Side-chain edits in an antibody Fv against a bacterial EthD domain-containing protein

An aspartate on a helix of the target, a bacterial EthD domain-containing protein, lay where the heavy chain (HC) and light chain (LC) of an antibody Fv could both reach it. Around it were other helical residues, a loop and a hydrophobic stretch of strand. Every structure and binding outcome described here was computed, with no experimental measurement behind it.

Target sequence: MYRLIVCYGHPDSRTAFDQYYHSTHRPLADKIPGVRQWHAGKCTTPDGSKPPYYLVAELVFDSKHAMEAGLASPEGQAAAADIDNFATGGVTMLITDDWTTADSRESR

Starting Fv: VH: QVQLVQSGAEVKKPGASVKVSCKAFGYTFAFNQIHWVRQAPGQGLEWVGWIDPLVSVTRYAQKFQGRVTMTRDTSISTAYMELSRLRSDDTAVYYCARADIGRGGAFRSWGQGTMVTVSS VL: DIQMTQSPSSVSASVGDRVTIACQASQYINIKLNWYQQRPGKAPQLLIYKASNLYSGVPSRFSGSGSGTDFTLTINSLQPEDFATYYCQQNLNGIYTFGGGTKLEIK

In silico complex, binder last:
């Protein structure tokens, strides 16, 4: 699996970020072709200290080609352009190619 | 620290092409658009276009459609702008700039500029 | 294409003066407007993004305001190092357009 990891910095207003993300950004991102799974979560730390990011999103694709096709599409470009409308704390992106995986469930 | 380093000055004749390079340092090249902006001597700033280095998607100002090609090589963190069928009014300093998604797409980092002179 | 009309084209002012530069878009651009300073012989530098946000390291005497079509850059208590040309830039829908520039000359 090929994954786009989107790390959002702490925004100027958490309320504004959350409202826009759910009402506007998620619907745009849902249109990106080739996304198998889409996950997003608020960041925490084991000791309650401030994490380096506010929210981390993960877009899962079958392959590098599928990811590039999705991101190059009009829908992918629209979703990328929309980040500026809410990501006041900045954004950091990473790409991972699954190198080794462990499934805690046994196959049956 | 972020730095954009451009190729050296070029002197060209009308009808030729020029290819200017912009090498990026200090950030992940693929994740920010690289824009090209030119400035003729004594004139204002003029936007030429951008490239998304991750997926090689481009957008050009209408004025340059059909004459400009923007490319990149992510293995060496370098963007390129090629302008063909040059004419004397293409004489300008050409800048590359990094757009900052979290700051309104504003150009927070600029290359030093590349002078392109088109003359007979 | 969205055209950006910048005024005045030049202004002379004294150190300590308050200077205001206007920028008008040919259509609604929300707050998608940035301001740059260019000193002679140098690349431009970002001052203001999204109409009113001061970029890191820029002196607080600079401020931006406006939304929609009408925008201003204000320099309070003008300093000698503020001698430069100032550009506005819109970037609605991924198409970028600069204003014609305002040359600020210090008396």
């Amino acid at each position: 699996m090929y994954r786009l990891i989107v790390c959002y910095g702490h925004p100027d207003s958490r309320t504004a970020f959350d409202q826009y993300y759910h009402s506007t950004h998620r619907p745009l991102a849902d249109k990106i072709p080739g996304v198998r799974q889409w996950h997003a979560g608020k960041c925490t730390t084991p000791d309650g200290s401030k994490p380096p990011y506010y929210l981390v999103a993960e877009l899962v694709f079958d392959s590098k080609h599928a990811m590039e096709a999705g991101l190059a599409s009009p829908e992918g470009q629209a979703a990328a352009a929309d980040i500026d409308n809410f990501a006041t704390g900045g954004v950091t992106m990473l790409i991972t190619d699954d190198w080794t995986t462990a499934d805690s469930r046994e196959s049956r | 620290q972020v730095q954009l380093v451009q190729s050296g000055a070029e002197v060209k004749k009308p009808g030729a092409s020029v290819k200017v390079s912009c090498k990026a340092f200090g950030y992940t090249f693929a994740f920010n658009q690289i824009h090209w902006v030119r400035q003729a001597p004594g004139q204002g700033l003029e936007w030429v276009g951008w490239i998304d280095p991750l997926v090689s998607v481009t957008r050009y100002a209408q004025k340059f459609q059909g004459r400009v090609t923007m490319t990149r090589d992510t293995s060496i963190s370098t963007a390129y702008m090629e302008l063909s069928r040059l004419r004397s009014d293409d004489t300008a300093v050409y800048y590359c700039a990094r757009a900052d998604i979290g700051r309104g797409g504003a150009f927070r980092s600029w290359g030093q500029g590349t002078m392109v002179t088109v003359s007979s | 294409d969205i055209q950006m009309t910048q005024s005045p084209s030049s202004v002379s002012a004294s150190v300590g003066d308050r200077v205001t530069i206007a920028c008008q878009a040919s259509q609604y651009i929300n707050i998608k407007l940035n301001w740059y300073q260019q000193r002679p012989g140098k690349a431009p530098q970002l001052l203001i993004y999204k109409a009113s946000n001061l970029y890191s390291g820029v002196p607080s005497r600079f401020s931006g305001s406006g939304s929609g079509t009408d925008f201003t850059l204000t320099i309070n208590s003008l300093q000698p190092e503020d001698f430069a040309t100032y550009y506005c830039q819109q970037n609605l829908n991924g198409i970028y357009t600069f204003g014609g520039g305002t040359k600020l000359e210090i008396k």

Residues are numbered sequentially along each chain rather than by an antibody convention. In the starting model the aspartate, target D84, formed a salt bridge with LC K32 and a hydrogen bond with the backbone of HC G104, while its own backbone was hydrogen-bonded to LC K50. LC K32 also bonded to target N85.

The remaining contacts were mostly nonpolar. HC F31 lay across target M93, L94 and I95, and HC I101 rested against target I83 and V91. HC V55 met target E68, L71 and A72, with HC V57 alongside on target A72 and Q77. Each step made one edit to the parent, meaning the best design up to that point.

In step 1, the predicted association of the binder carrying HC I101V was on par with that of the parent. The isoleucine, in CDR-H3, had spanned target I83 and V91. Valine, shorter by one carbon, kept I83 and touched target D84 in place of V91. The exchange appeared to be roughly even, and the starting design remained the parent.

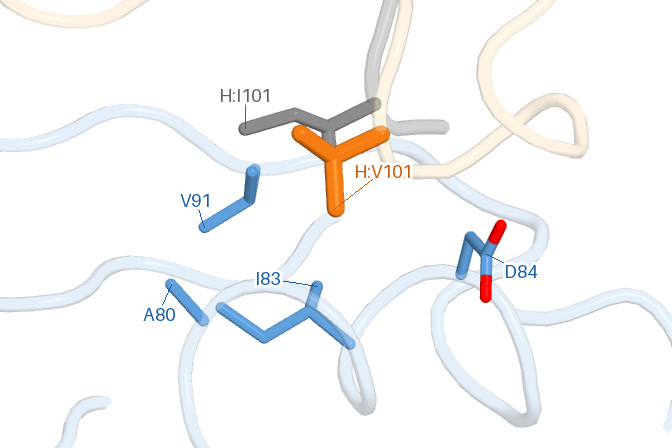
HC I101V is shown with the old side chain in gray, the new one in orange, and target A80, I83, D84 and V91 in blue. Only one of the repeated predictions is pictured each time, with dashes for its possible hydrogen bonds; a bond that most other predictions lack is treated as absent in the text.

In step 2, the LC G94Q edit greatly boosted predicted affinity. Glycine at this CDR-L3 position had made no steady contact, whereas glutamine reached the helix at target A81. HC R103 also gained a hydrogen bond to the backbone of target T88. The small side chain of alanine leaves room for a partner to approach, and glutamine probably helped by covering that surface. The variant became the parent.

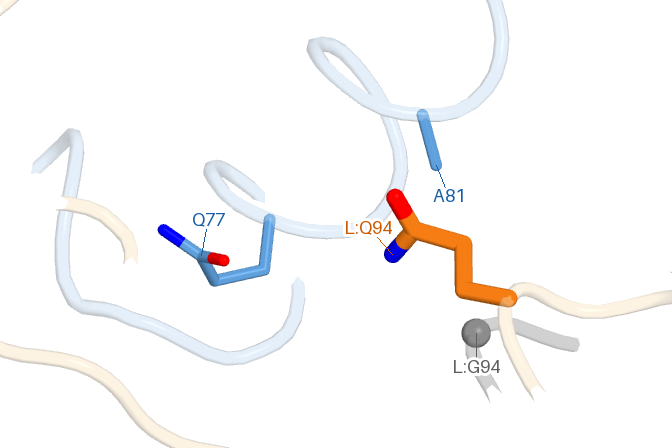
LC G94Q is shown with target Q77 and A81.

For the LC K50Q variant of step 3, computed affinity held about steady. Glutamine preserved the hydrogen bond from this CDR-L2 position to the backbone of target D84, a bond that needs a donor but no charge. Elsewhere, the backbone of HC G102 gained a bond to D84, while the LC K32 salt bridge and the bond from HC R103 to target T88 were lost. With no net advantage, the parent kept its lysine.

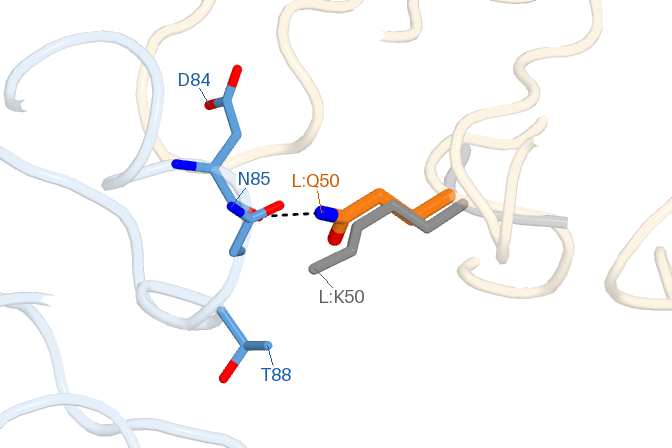
LC K50Q is shown with target D84, N85 and T88.

When the binder carried HC R103K, in step 4, its expected affinity stayed much the same. The CDR-H3 arginine had bonded to the backbone of target T88, but lysine only brushed target D84. A backbone bond from HC G102 to D84 appeared again and may have offset the loss. Arginine was retained.

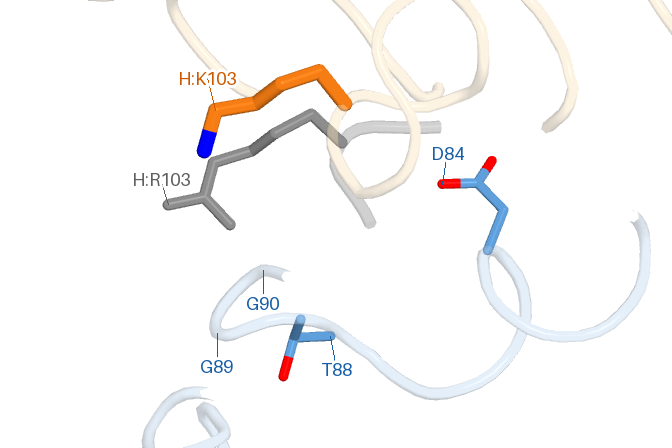
HC R103K is shown with target D84, T88, G89 and G90.

In step 5, the modelled grip of the HC F31L variant loosened sharply. Phenylalanine in CDR-H1 had covered target M93, L94 and I95, and with leucine the Fv could not be placed reliably on the target. Both residues are hydrophobic, so the strand seemed to call for the reach and broad face of the ring. The edit was dropped.

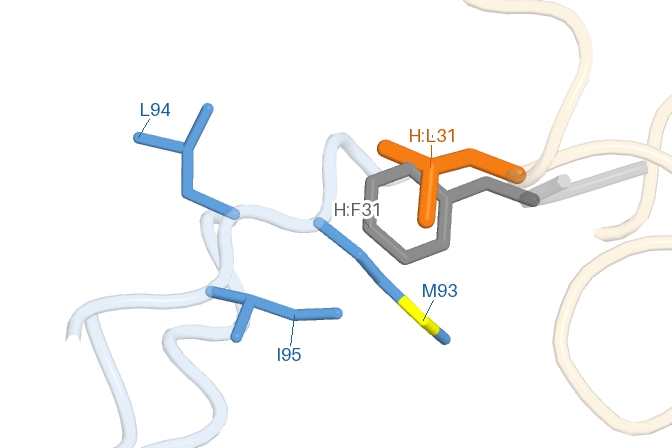
HC F31L is shown with target M93, L94 and I95.

For the binder carrying LC Q94I, in step 6, predicted association was strongly disfavored relative to the parent. Glutamine had rested on target A81, but the isoleucine variant gave no dependable arrangement of the complex. Merely having a side chain here was evidently not enough. The flexibility or polar tip of glutamine may have suited a space that branched isoleucine did not, and glutamine stayed.

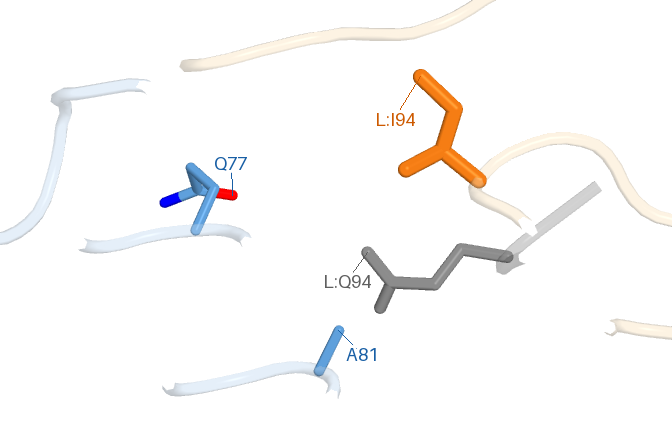
LC Q94I is shown with target Q77 and A81.

In step 7, the HC V55L edit severely compromised predicted affinity. This CDR-H2 valine had fitted against target E68, L71 and A72, and the leucine model was too uncertain for new contacts to be read. Leucine is longer and branches farther from the backbone, so it may have crowded an already close fit against the helix. The parent was unchanged.

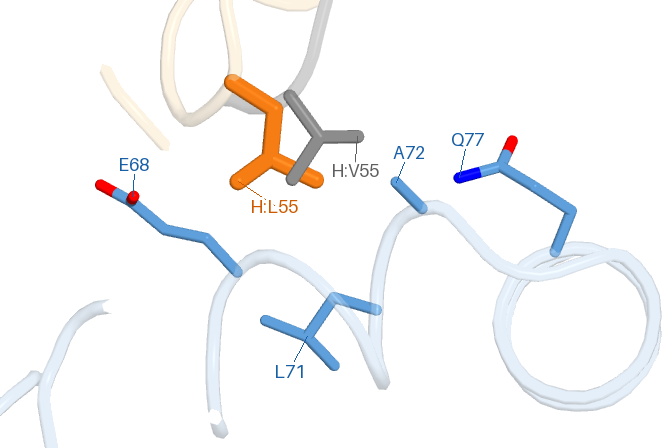
HC V55L is shown with target E68, L71, A72 and Q77.

For the HC N32Y variant of step 8, computed affinity improved. Asparagine in CDR-H1 had lacked a steady partner, and tyrosine made only light contact with target V91. More changed in CDR-H3, where the backbones of HC G102 and R103 gained hydrogen bonds to target D84, although LC K32 lost its salt bridge to that residue. The ring may have acted indirectly, by settling CDR-H3 around the aspartate. The edit joined LC G94Q in the parent.

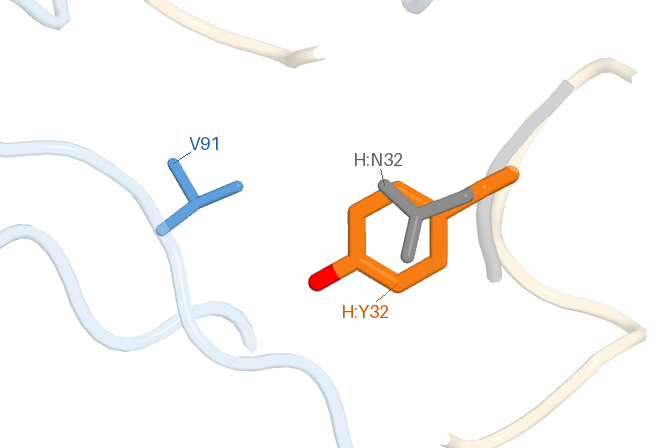
HC N32Y is shown with target V91.

When the binder carried HC G102S, in step 9, its expected affinity fell steeply. Serine lay against target G90 and gave up the backbone bond that glycine had made to target D84. The backbones of HC R103 and G105 also lost their bonds to D84, and HC I101 came away from target V91. The LC K32 salt bridge returned but did not compensate. Glycine allows backbone angles that other residues resist, so serine probably reshaped CDR-H3. The edit was set aside.

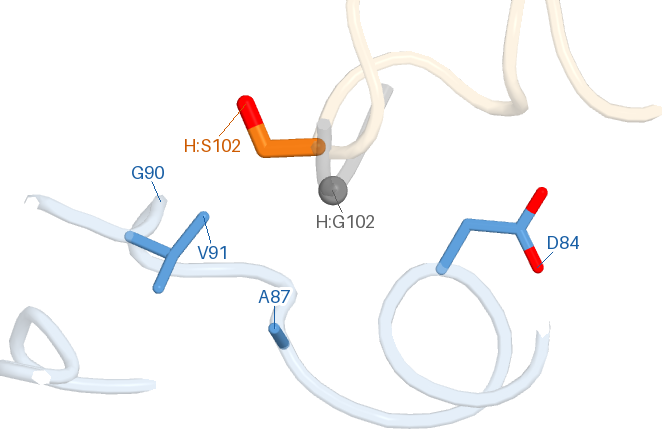
HC G102S is shown with target D84, A87, G90 and V91.

In step 10, the modelled grip of the HC G102L variant loosened greatly. Where glycine had bonded to target D84, leucine yielded no trustworthy binding geometry. A small polar residue and a larger nonpolar one had now both fared poorly, which suggested that this turn had little tolerance for a side chain. Glycine was kept.

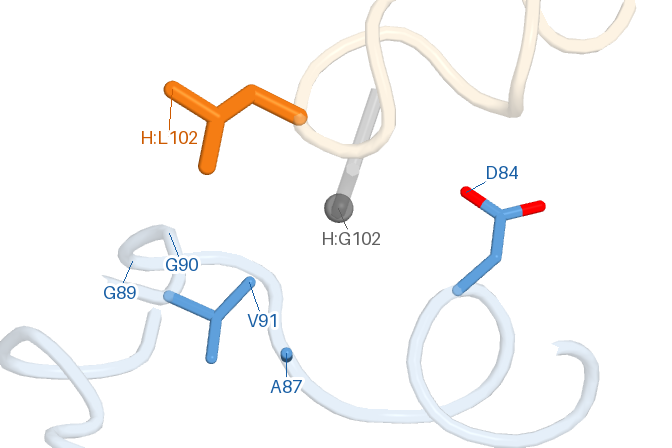
HC G102L is shown with target D84, A87, G89, G90 and V91.

For the binder carrying HC L54I, in step 11, predicted association was far less favorable than for the parent. The CDR-H2 leucine had only grazed target L71 and I95, yet its isomer left the placement of the Fv uncertain. Such light contacts did not explain so large a loss. Leucine remained.

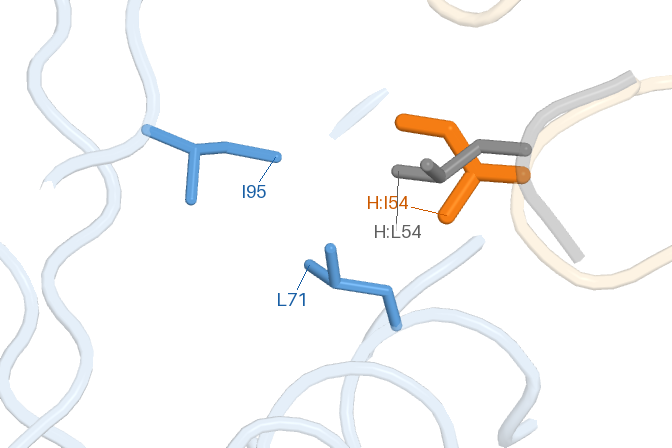
HC L54I, laid onto the parent's pose, is shown with target L71 and I95.

In step 12, the HC D100W edit badly compromised computed affinity. Aspartate and tryptophan alike made only marginal contact with target D84, but farther along CDR-H3 the backbones of HC R103 and G104 lost their bonds to it. Replacing a small acidic residue with a bulky ring probably disturbed the shape of the loop. The edit was not carried forward.

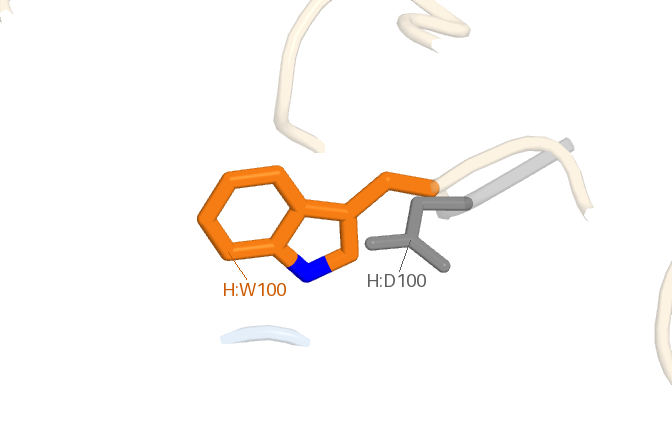
HC D100W is shown with no target residue close enough to be drawn.

For the HC L54W variant of step 13, predicted affinity declined sharply. Leucine's light touch on target L71 and I95 gave way to a complex that could not be modelled with confidence. Together with the isoleucine result, this hinted that the particular shape of leucine mattered, perhaps in supporting CDR-H2. The parent stood.

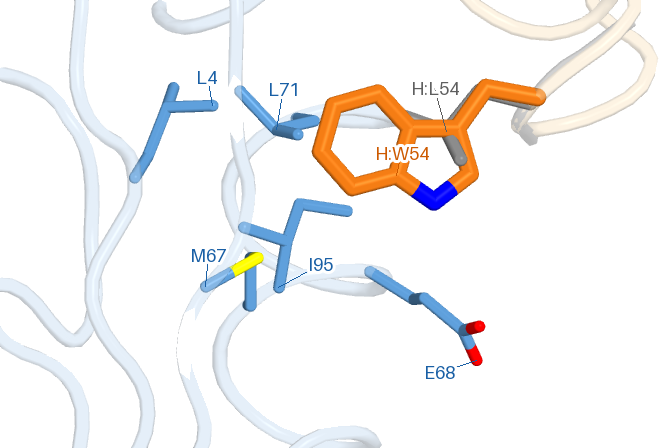
HC L54W is shown with target L4, M67, E68, L71 and I95.

When the binder carried HC V57Q, in step 14, its expected affinity fell far below the parent's. The CDR-H2 valine had sat against target A72 and Q77, and no reliable placement emerged with glutamine. A longer, polar side chain was plausibly a poor substitute in a compact nonpolar contact. Valine was retained.

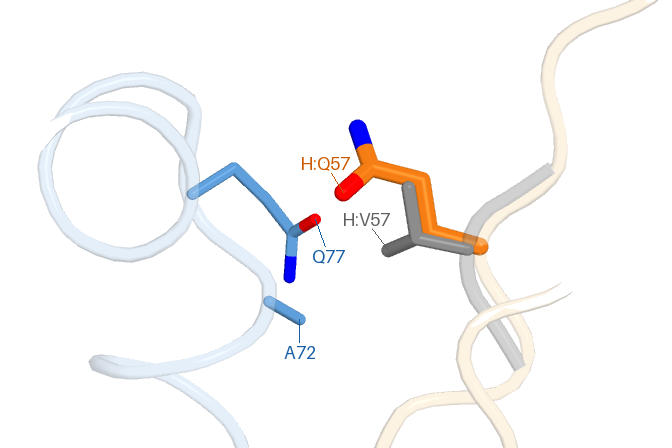
HC V57Q, laid onto the parent's pose, is shown with target A72 and Q77.

In step 15, the modelled grip of the HC G104K variant became much looser. Lysine kept the backbone bond that glycine had made to target D84, pressed against that residue and added a hydrogen bond to target N85. The contacts therefore did not account for the result. Strain in CDR-H3 or repulsion from the LC lysines near D84 were possible costs. The edit was discarded.

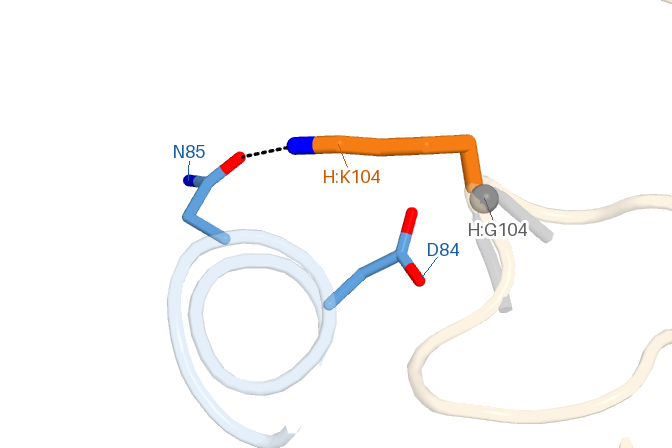
HC G104K is shown with target D84 and N85.

For the binder carrying HC G105M, in step 16, predicted association was favored over that of the parent. Methionine preserved this CDR-H3 position's backbone bond to target D84 and laid its side chain against the same residue, while LC K50 gained a salt bridge to it. A flexible, uncharged side chain may have helped by shielding these polar interactions from water. The variant became the parent.

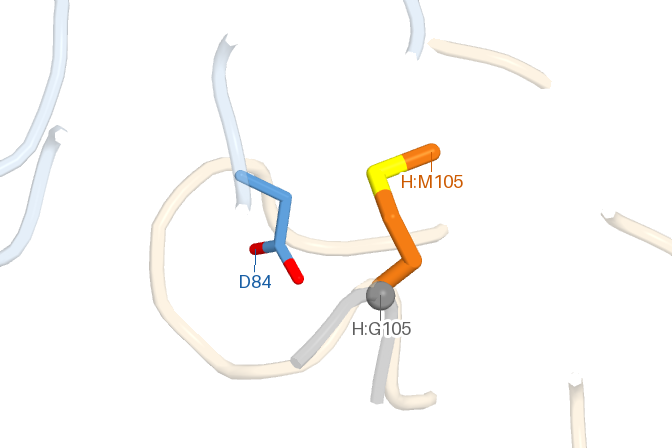
HC G105M is shown with target D84.

In step 17, the HC V57Y edit compromised predicted affinity, though less severely than glutamine had at that position. Tyrosine still met target Q77 but lost valine's contact with target A72. Both results were consistent with a site where a short, branched side chain could touch the two residues at once. The edit was not kept.

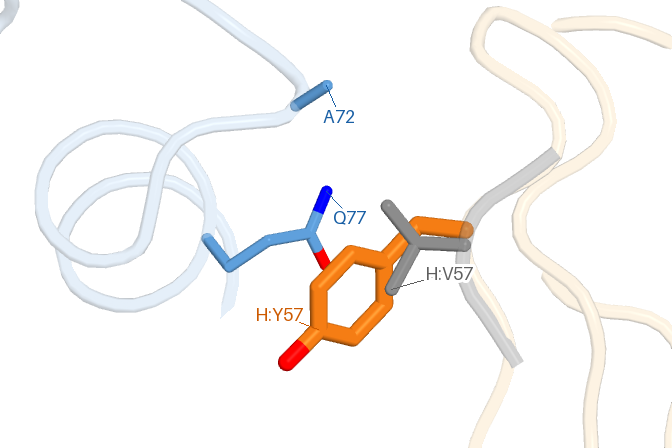
HC V57Y is shown with target A72 and Q77.

The best design of the series combined HC N32Y/G105M with LC G94Q. It was predicted to bind far better than the starting Fv, and its interface was modelled with confidence. In that model HC Y32 formed a hydrogen bond to the backbone of target V91, and HC D52 bonded to target Q77.

Final Fv: VH: QVQLVQSGAEVKKPGASVKVSCKAFGYTFAFYQIHWVRQAPGQGLEWVGWIDPLVSVTRYAQKFQGRVTMTRDTSISTAYMELSRLRSDDTAVYYCARADIGRGMAFRSWGQGTMVTVSS VL: DIQMTQSPSSVSASVGDRVTIACQASQYINIKLNWYQQRPGKAPQLLIYKASNLYSGVPSRFSGSGSGTDFTLTINSLQPEDFATYYCQQNLNQIYTFGGGTKLEIK

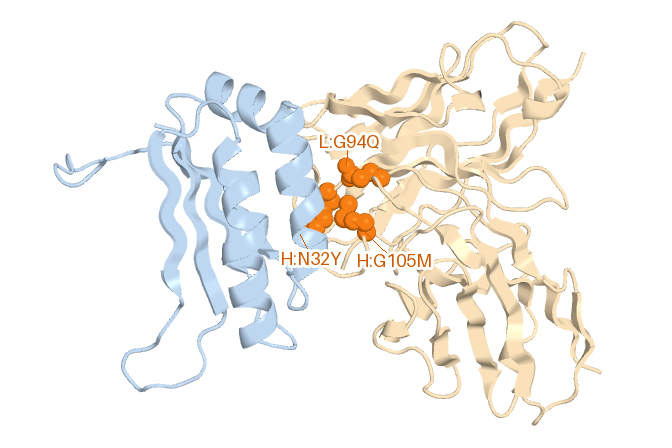
The whole final complex is shown with the target in pale blue, the binder in pale orange, and the side chains that differ from the start as orange spheres.

Taken together, the predictions favored a binder that wrapped target D84 in backbone hydrogen bonds from HC positions 102 to 105, with LC K50 and K32 engaging target D84 and N85. That loop did best with glycine at HC 102 and 104, aspartate at HC 100 and methionine at HC 105. Around it, the predictions favored an aromatic ring at HC 31 on the target strand from M93 to I95, tyrosine at HC 32 beside target V91, compact valines at HC 55 and 57 around target A72, and glutamine at LC 94 against target A81.

There was some latitude for valine at HC 101, lysine at HC 103 and glutamine at LC 50, at least in the parents in which they were tried. The edits to avoid, by these predictions, were those that replaced the glycines at HC 102 and 104, enlarged HC 55, 57 or 100, removed the ring at HC 31, or put isoleucine at LC 94. HC L54 was also best left alone, since, like HC D100, it scarcely met the target yet was costly to replace.